A leucine one place from the end of the target chain lies among several side chains of the starting nanobody. The target is a phage gp6-like head-tail connector protein from Eggerthellaceae, possibly a single domain of it.

Target sequence: MADETLEILKASQIPSNVLLRHLRLDPDYVDDLEMQSVSAAYDAALSYVYERCGIDAAYADEHPDIAIAVLVLARDMYDNRSLYVDKSNVNRAAESILSCHDFNLI

Starting nanobody: EVQLVESGGGLVQTGGSLRLSCTASGSLSSFKLMGWYRQVPGTQYELVAGILSDGITKYEDSVKGRFTISRDNAKNTLYLQMNSLKPEDTGMYYCAGRRGGRSSTSWGQGTQVTVSS

In silico complex, binder last:
Amino acid sequence: MADETLEILKASQIPSNVLLRHLRLDPDYVDDLEMQSVSAAYDAALSYVYERCGIDAAYADEHPDIAIAVLVLARDMYDNRSLYVDKSNVNRAAESILSCHDFNLI
Amino acid sequence: EVQLVESGGGLVQTGGSLRLSCTASGSLSSFKLMGWYRQVPGTQYELVAGILSDGITKYEDSVKGRFTISRDNAKNTLYLQMNSLKPEDTGMYYCAGRRGGRSSTSWGQGTQVTVSS
Repeated sequence: MADETLEILKASQIPSNVLLRHLRLDPDYVDDLEMQSVSAAYDAALSYVYERCGIDAAYADEHPDIAIAVLVLARDMYDNRSLYVDKSNVNRAAESILSCHDFNLI
Repeated sequence: EVQLVESGGGLVQTGGSLRLSCTASGSLSSFKLMGWYRQVPGTQYELVAGILSDGITKYEDSVKGRFTISRDNAKNTLYLQMNSLKPEDTGMYYCAGRRGGRSSTSWGQGTQVTVSS
């Protein structure tokens, strides 16, 4: 049993086994090309969160709820085979978290 | 409409301290985000320190450990304690806040901070 959820997650330093489990992928059967897709989705989710909230990795890593938002967004991006945020209600859980960390003035 | 008025700027020697104050004409507790911003010469405003309505703070890397943002809701006043000042801290400092939603942002007129070597 992977117990990564019992540790404090840092949004910019999510271990690949935690990321893969959240994406419902078996680490033993993910090839290099699929891993590149996973990494791209994770990087896109991080970039979105930083811009959406006006924050950086140092701040994000101090707030474990942001790590959950990153995982939710990365899964959405991976499942949709798209590196952009759907404008529908698909990311309600992520937005609930991110609205509590919004340092953009405008 | 809430008005913000800054005070506490001035001339100080390197290594000195200043405390900036920002007094609101209305309830400070109505702001979801308040912060201190400074203008980088020839570019855009940057966040120096911000505080959310629940007290969570964020600081620019260059001021961490030297500056402290705080607020006193009873006095409707936002503070920036600036310690160990350096010449690169010189600039115009603005108090700003955003109320619930994104409908309006309030800005002060700014207070000058000058740090001499």

Every structure and outcome here is a computer prediction of binding, with nothing measured. Numbering runs sequentially along each chain, without an antibody scheme.

That leucine is the target's L105, in a terminal loop running from H101 to I106. Binder residues L33, Y37, A96, R98, T105 and W107 gather around it, while the binder's CDR2 reaches the target's I55, Y59, H101 and F103. Each round edits the baseline, meaning the best design so far.

What happens with L33->S in the binder's CDR1? The edit is predicted to be very damaging. Leucine packs against the target's F103 and L105, whereas the serine variant has no reliable pose. A small polar side chain probably cannot cover these two hydrophobic residues. The starting design remains the baseline.

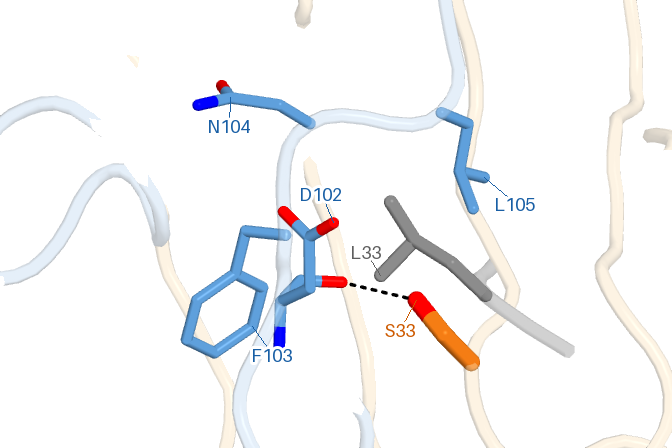
L33->S beside the target's F103 and L105, with the old side chain in gray, the new one in orange and target residues in blue. The close-ups each come from a single predicted structure, whose polar contacts are dashed; some don't hold up in repeat predictions, and the text doesn't count them.

How does G50->A in CDR2 fare? The modelled interaction gets much weaker. Glycine only grazes the target's F103, and with alanine no convincing complex emerges. Even a methyl group may be too much here, or the backbone may need glycine's freedom. G50 stays.

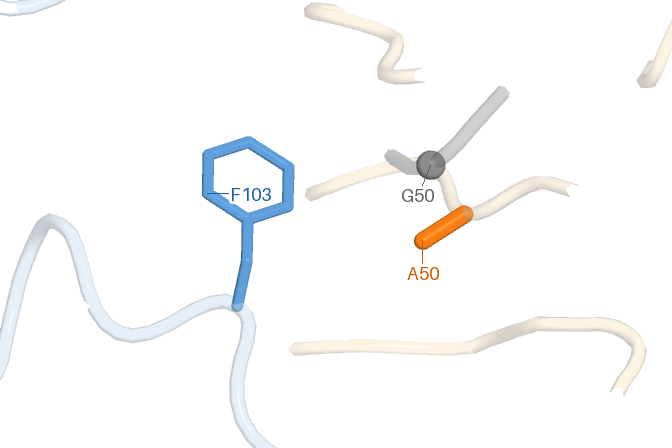
G50->A with the target's F103.

What does K58->R do in CDR2? It is predicted to be damaging, and lysine is kept. Both side chains lie against the target's I55, Y59 and F103, and arginine adds a salt bridge to the target's D56. The contacts do not explain the loss, but they show that an extra salt bridge need not improve a design.

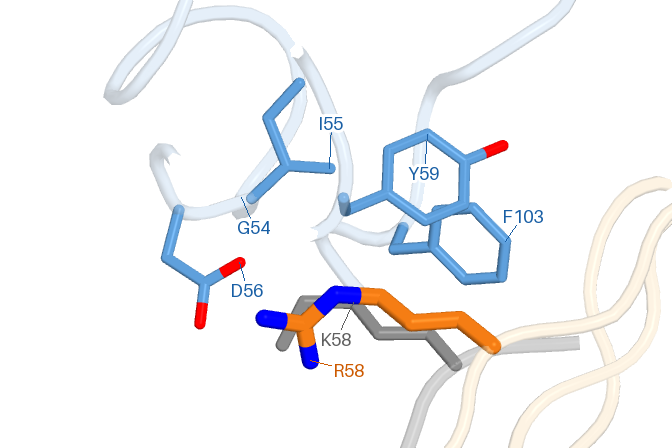
K58->R with the target's I55, D56, Y59 and F103.

Where does T105->D in CDR3 lead? It leads to a much weaker modelled interaction and is dropped. The binder's threonine rests on the target's L105 and hydrogen-bonds to its backbone. With aspartate the binder cannot be placed with confidence, plausibly because a charge is costly to bury against leucine.

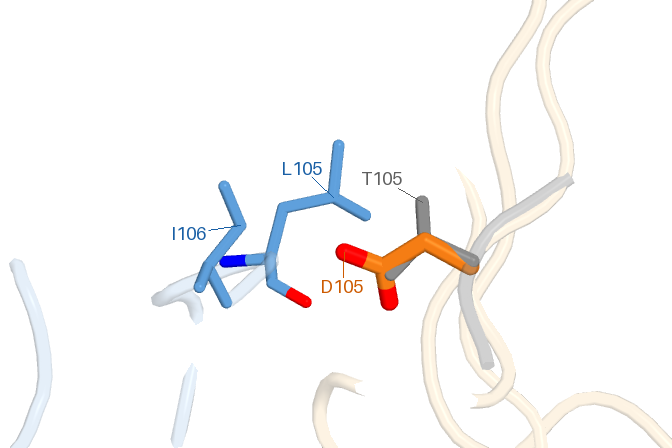
T105->D laid onto the earlier pose, near the target's L105 and I106.

What follows from R98->N in CDR3? The predicted damage is large, so arginine stays. R98 packs on the target's L105, a reminder that arginine offers a hydrocarbon stem as well as a charge. The asparagine variant lacks a dependable pose, perhaps because its side chain offers neither the reach nor the charge.

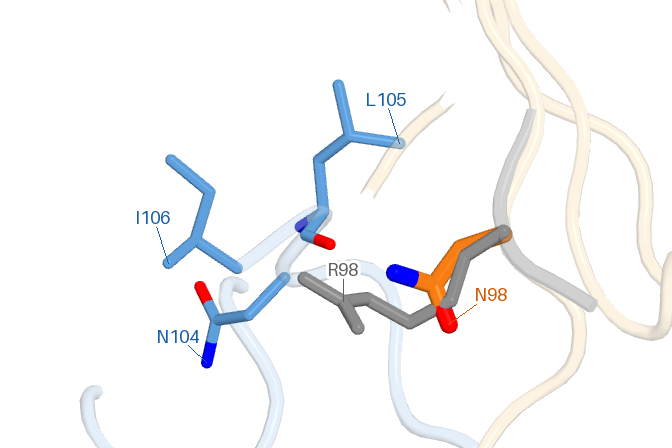
R98->N laid onto the earlier pose, near the target's N104, L105 and I106.

How does the binder take G50->Q? The modelled interaction weakens sharply, and the edit is discarded. Glycine's light touch on the target's F103 gives way to an uncertain placement of the whole binder. If alanine crowds this spot, the longer glutamine would be expected to do so too.

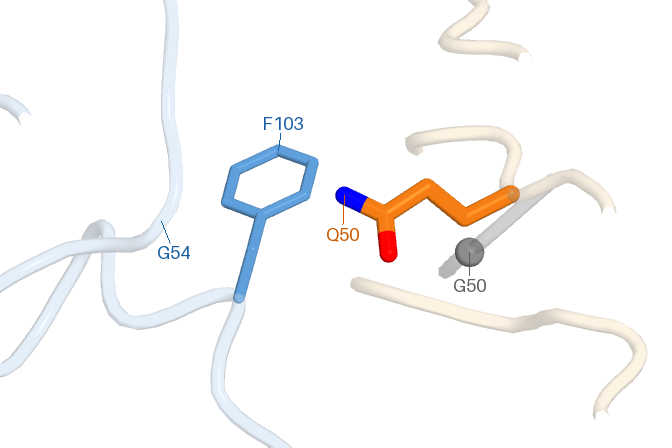
G50->Q with the target's G54 and F103.

And what of G50->Y? This too is predicted to be very damaging. An aromatic ring can stack on phenylalanine, yet no trustworthy pose appears in which it replaces glycine's faint contact with the target's F103. Small, polar and aromatic replacements all fare alike, suggesting that the lack of a side chain is what matters. The baseline keeps glycine.

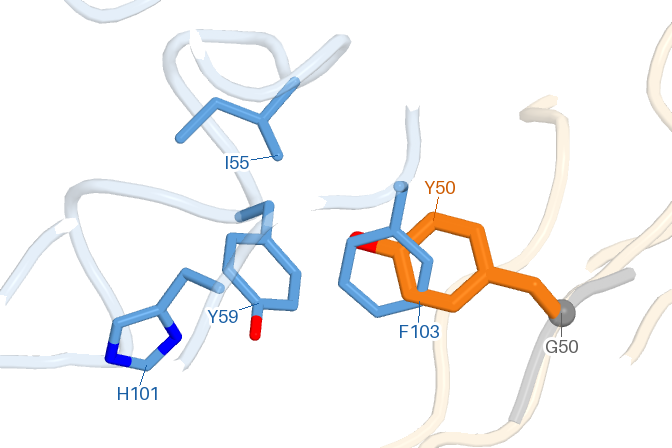
G50->Y laid onto the earlier pose, among the target's I55, Y59, H101 and F103.

What is the effect of R98->M? The modelled interaction gets far weaker, and R98 is retained. Methionine could in principle imitate arginine's packing on the target's L105, but the variant finds no settled pose. Together with the asparagine result, this suggests that arginine's charged tip or full length matters in addition to its stem.

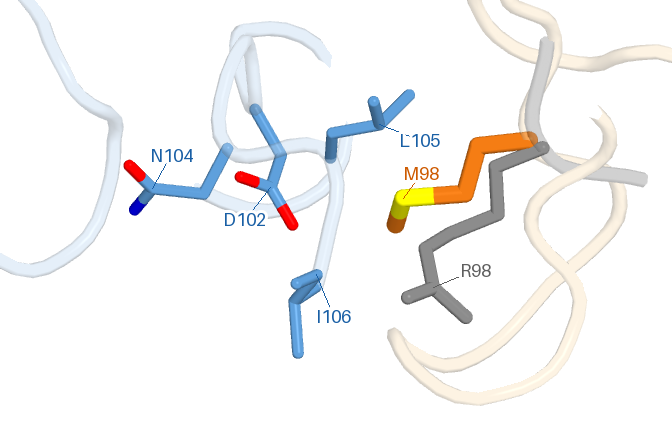
R98->M laid onto the earlier pose, near the target's D102, N104, L105 and I106.

How does L33->R turn out? It is predicted to be severely damaging and is set aside. Leucine's packing on the target's F103 and L105 is replaced by no reliable arrangement. Arginine has the length that serine lacks, so the likely requirement is a compact nonpolar side chain, which neither supplies.

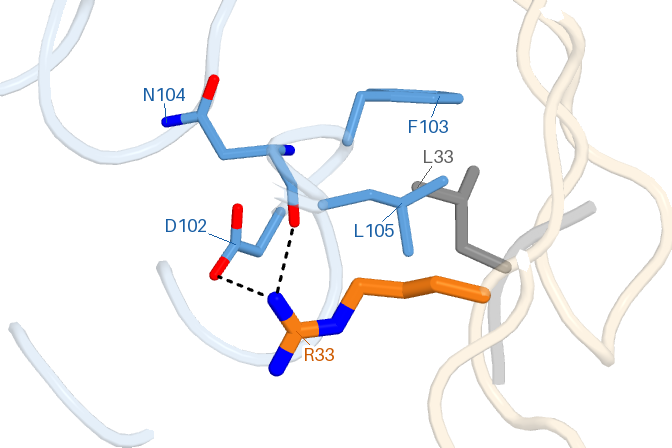
L33->R beside the target's F103 and L105.

What comes of R102->V in CDR3? The modelled interaction is much weaker, leaving the baseline unchanged. The binder's arginine forms a salt bridge with the target's D102, packs on I106 and hydrogen-bonds to that residue's backbone, though it also sits near the like-charged R52. The valine variant has no credible pose. Relieving the repulsion apparently cannot repay the loss of the polar contacts.

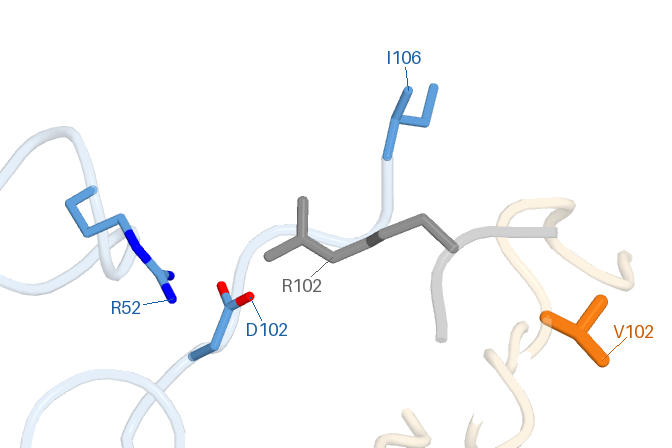
R102->V laid onto the earlier pose, near the target's R52, D102 and I106.

What does R102->G bring? Again the predicted damage is large, and arginine stays. Glycine has no side chain to pair with the target's D102 or cover I106, and the complex becomes uncertain. Both replacements point to the value of a long, positive side chain here.

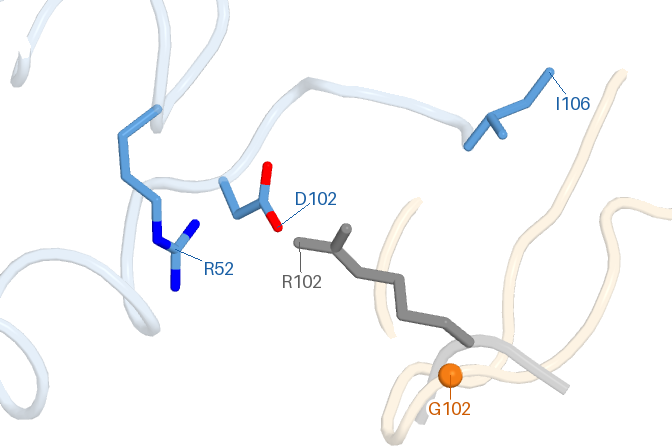
R102->G laid onto the earlier pose, near the target's R52, D102 and I106.

How does T105->V compare with the baseline? It is predicted to be advantageous, and V105 is carried forward. Valine keeps the packing on the target's L105 while giving up threonine's hydrogen bond to its backbone. The two side chains have nearly the same shape, with a methyl in place of a hydroxyl. Taken with the aspartate result, this suggests that nonpolar contact is worth more here than the hydrogen bond.

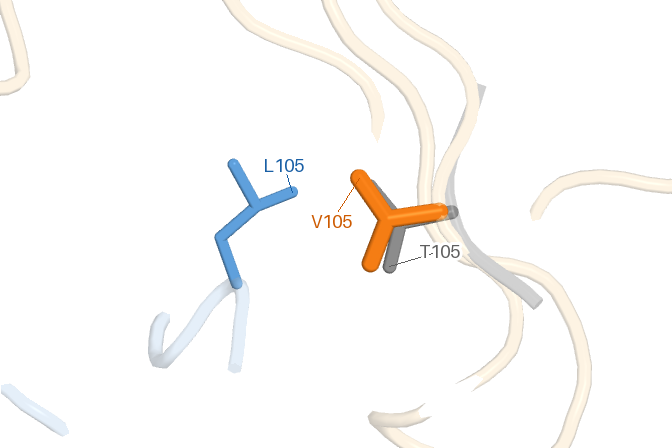
T105->V against the target's L105.

What happens with L52->I in CDR2? The modelled interaction gets much weaker, so leucine stays. Both isomers pack on the target's H101 and F103, and the contacts alone do not account for the difference. Isoleucine branches closer to the backbone, which may spoil the local fit.

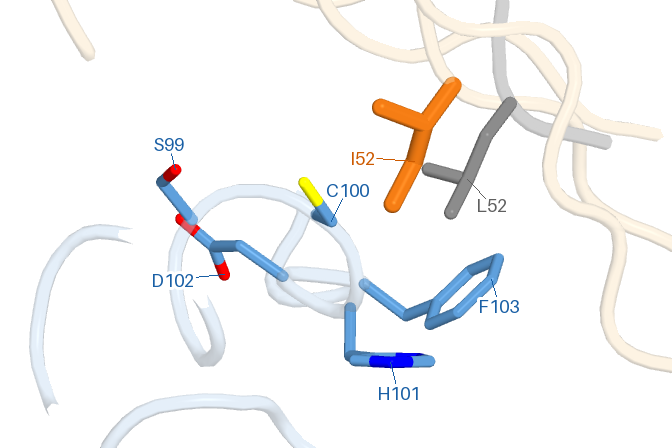
L52->I beside the target's C100, H101 and F103.

Where does L52->N leave the design? The edit is predicted to be damaging and is not kept. Asparagine loses the packing on the target's H101 and F103 and instead hydrogen-bonds to the backbone of C100. It branches at the same point as leucine, which may be why it costs less than isoleucine, but its new bond apparently falls short of replacing the nonpolar contact.

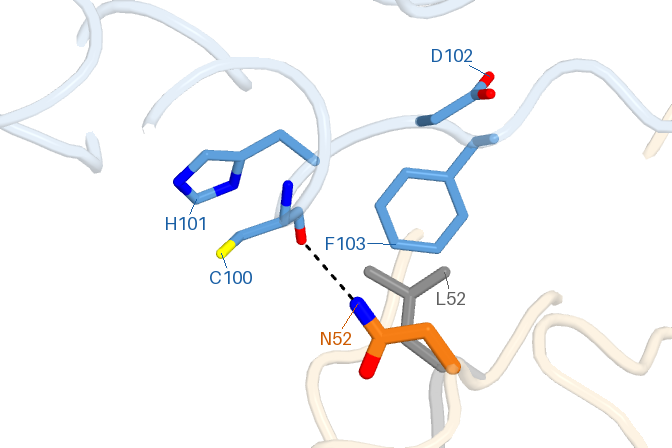
L52->N beside the target's C100, H101 and F103.

What does D54->N do in CDR2? The modelled interaction gets stronger, and N54 joins V105 in the baseline. The binder's aspartate has no steady contact with the target, whereas asparagine hydrogen-bonds to the backbone of the target's C100. An amide can donate a hydrogen bond, which a carboxylate cannot, and removing the charge may also help. Unlike at position 52, no packing is given up for this bond.

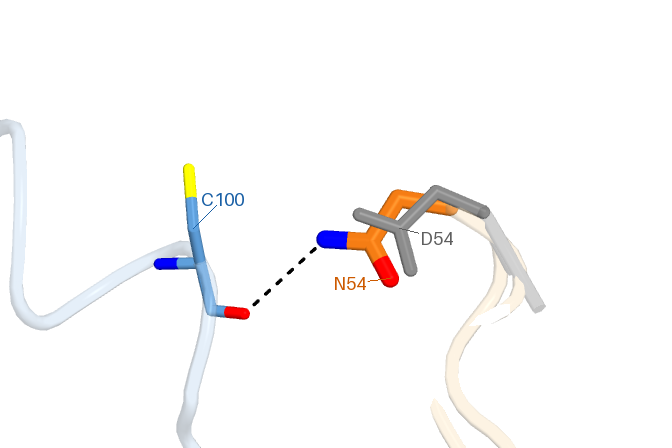
D54->N with the target's C100.

How does L33->S fare on the present baseline? It is predicted to be very damaging, as before. This time there is a pose to inspect: serine trades the packing on the target's F103 and L105 for a hydrogen bond to the backbone of D102. The binder's K32 gains packing and a hydrogen bond with the target's S99, and its Y37 bonds to the backbone of L105. Meanwhile N54 loses its bond to the target's C100, and K58 leaves I55 and Y59. The new contacts seem a poor substitute for the hydrophobic ones, and L33 is retained.

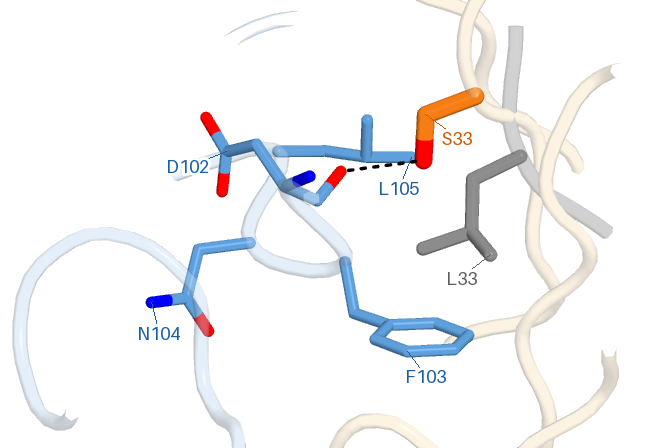
L33->S with the target's D102, F103, N104 and L105.

What is the result of L52->P? The modelled interaction weakens greatly, and the edit is dropped. Proline still touches the target's H101 but loses F103, and the pose shifts. The binder's K32 hydrogen-bonds to the target's S99, and both K32 and L33 pack on C100. However, L33 leaves the target's L105, N54 loses its bond to C100, and a salt bridge that the baseline has between binder K64 and target E62 disappears. Proline's ring probably distorts CDR2, another sign that shape near this backbone matters.

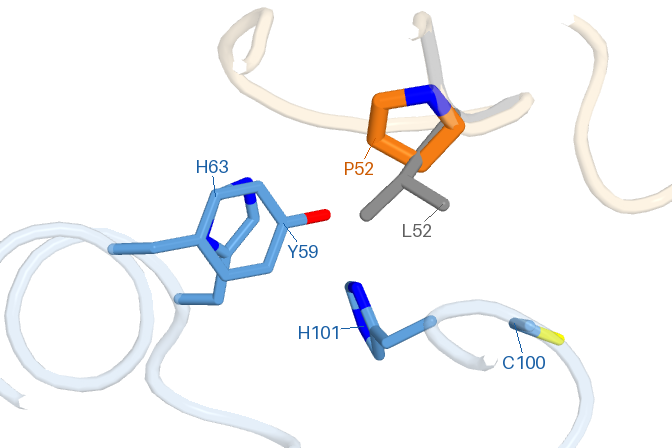
L52->P with the old binder laid onto the new pose, near the target's Y59, H63, C100 and H101.

What comes of I56->Y in CDR2? The edit is predicted to be advantageous and enters the baseline. Isoleucine packs on the target's Y59, while tyrosine lies against H63 and H101. Its broad ring plausibly suits the two histidine rings well enough to outweigh the loss of the salt bridge between binder K64 and target E62.

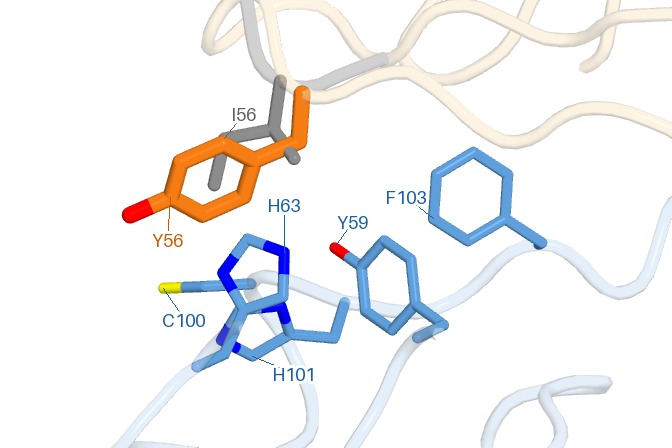
I56->Y among the target's Y59, H63 and H101.

The best design overall carries T105->V, D54->N and I56->Y. Its predicted interface is confident, and its modelled interaction is far stronger than that of the starting nanobody.

Final sequence: EVQLVESGGGLVQTGGSLRLSCTASGSLSSFKLMGWYRQVPGTQYELVAGILSNGYTKYEDSVKGRFTISRDNAKNTLYLQMNSLKPEDTGMYYCAGRRGGRSSVSWGQGTQVTVSS

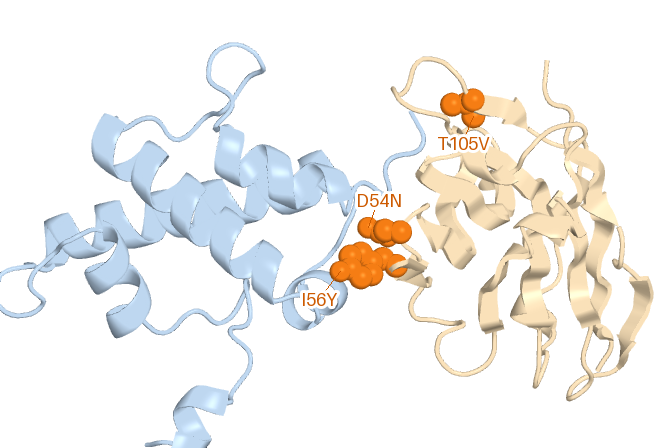
The whole final complex, with the target in pale blue, the binder in pale orange and the side chains that differ from the start as orange spheres.

For this target, the predictions favor a close, largely nonpolar fit around F103 and L105. On the binder, that means leucine at 33 to span both, leucine at 52 against the target's H101 and F103, valine at 105, and glycine at 50. The binder's Y37, A96 and W107 complete the pocket for L105, though no round tests them.

Around that core, the predictions favor arginine at binder positions 98 and 102. In the final model both form salt bridges with the target's D102. R98 also packs on the target's L105 and hydrogen-bonds to the backbone of D102 and N104, while R102 packs on N104 and I106. In CDR2, the preferred residues are asparagine at 54 for the backbone of the target's C100, tyrosine at 56 for its H63 and H101, and lysine at 58 across its I55, Y59 and F103.

The predictions argue against adding a side chain at binder position 50, putting polar or charged residues at 33, placing a negative charge at 105, or replacing either CDR3 arginine discussed here with a shorter, neutral residue. They also disfavor seemingly mild swaps, isoleucine at 52 and arginine at 58. A new hydrogen bond helps the modelled interaction where it costs no packing, but those gained at the expense of contact with the target's F103 come with weaker predicted binding.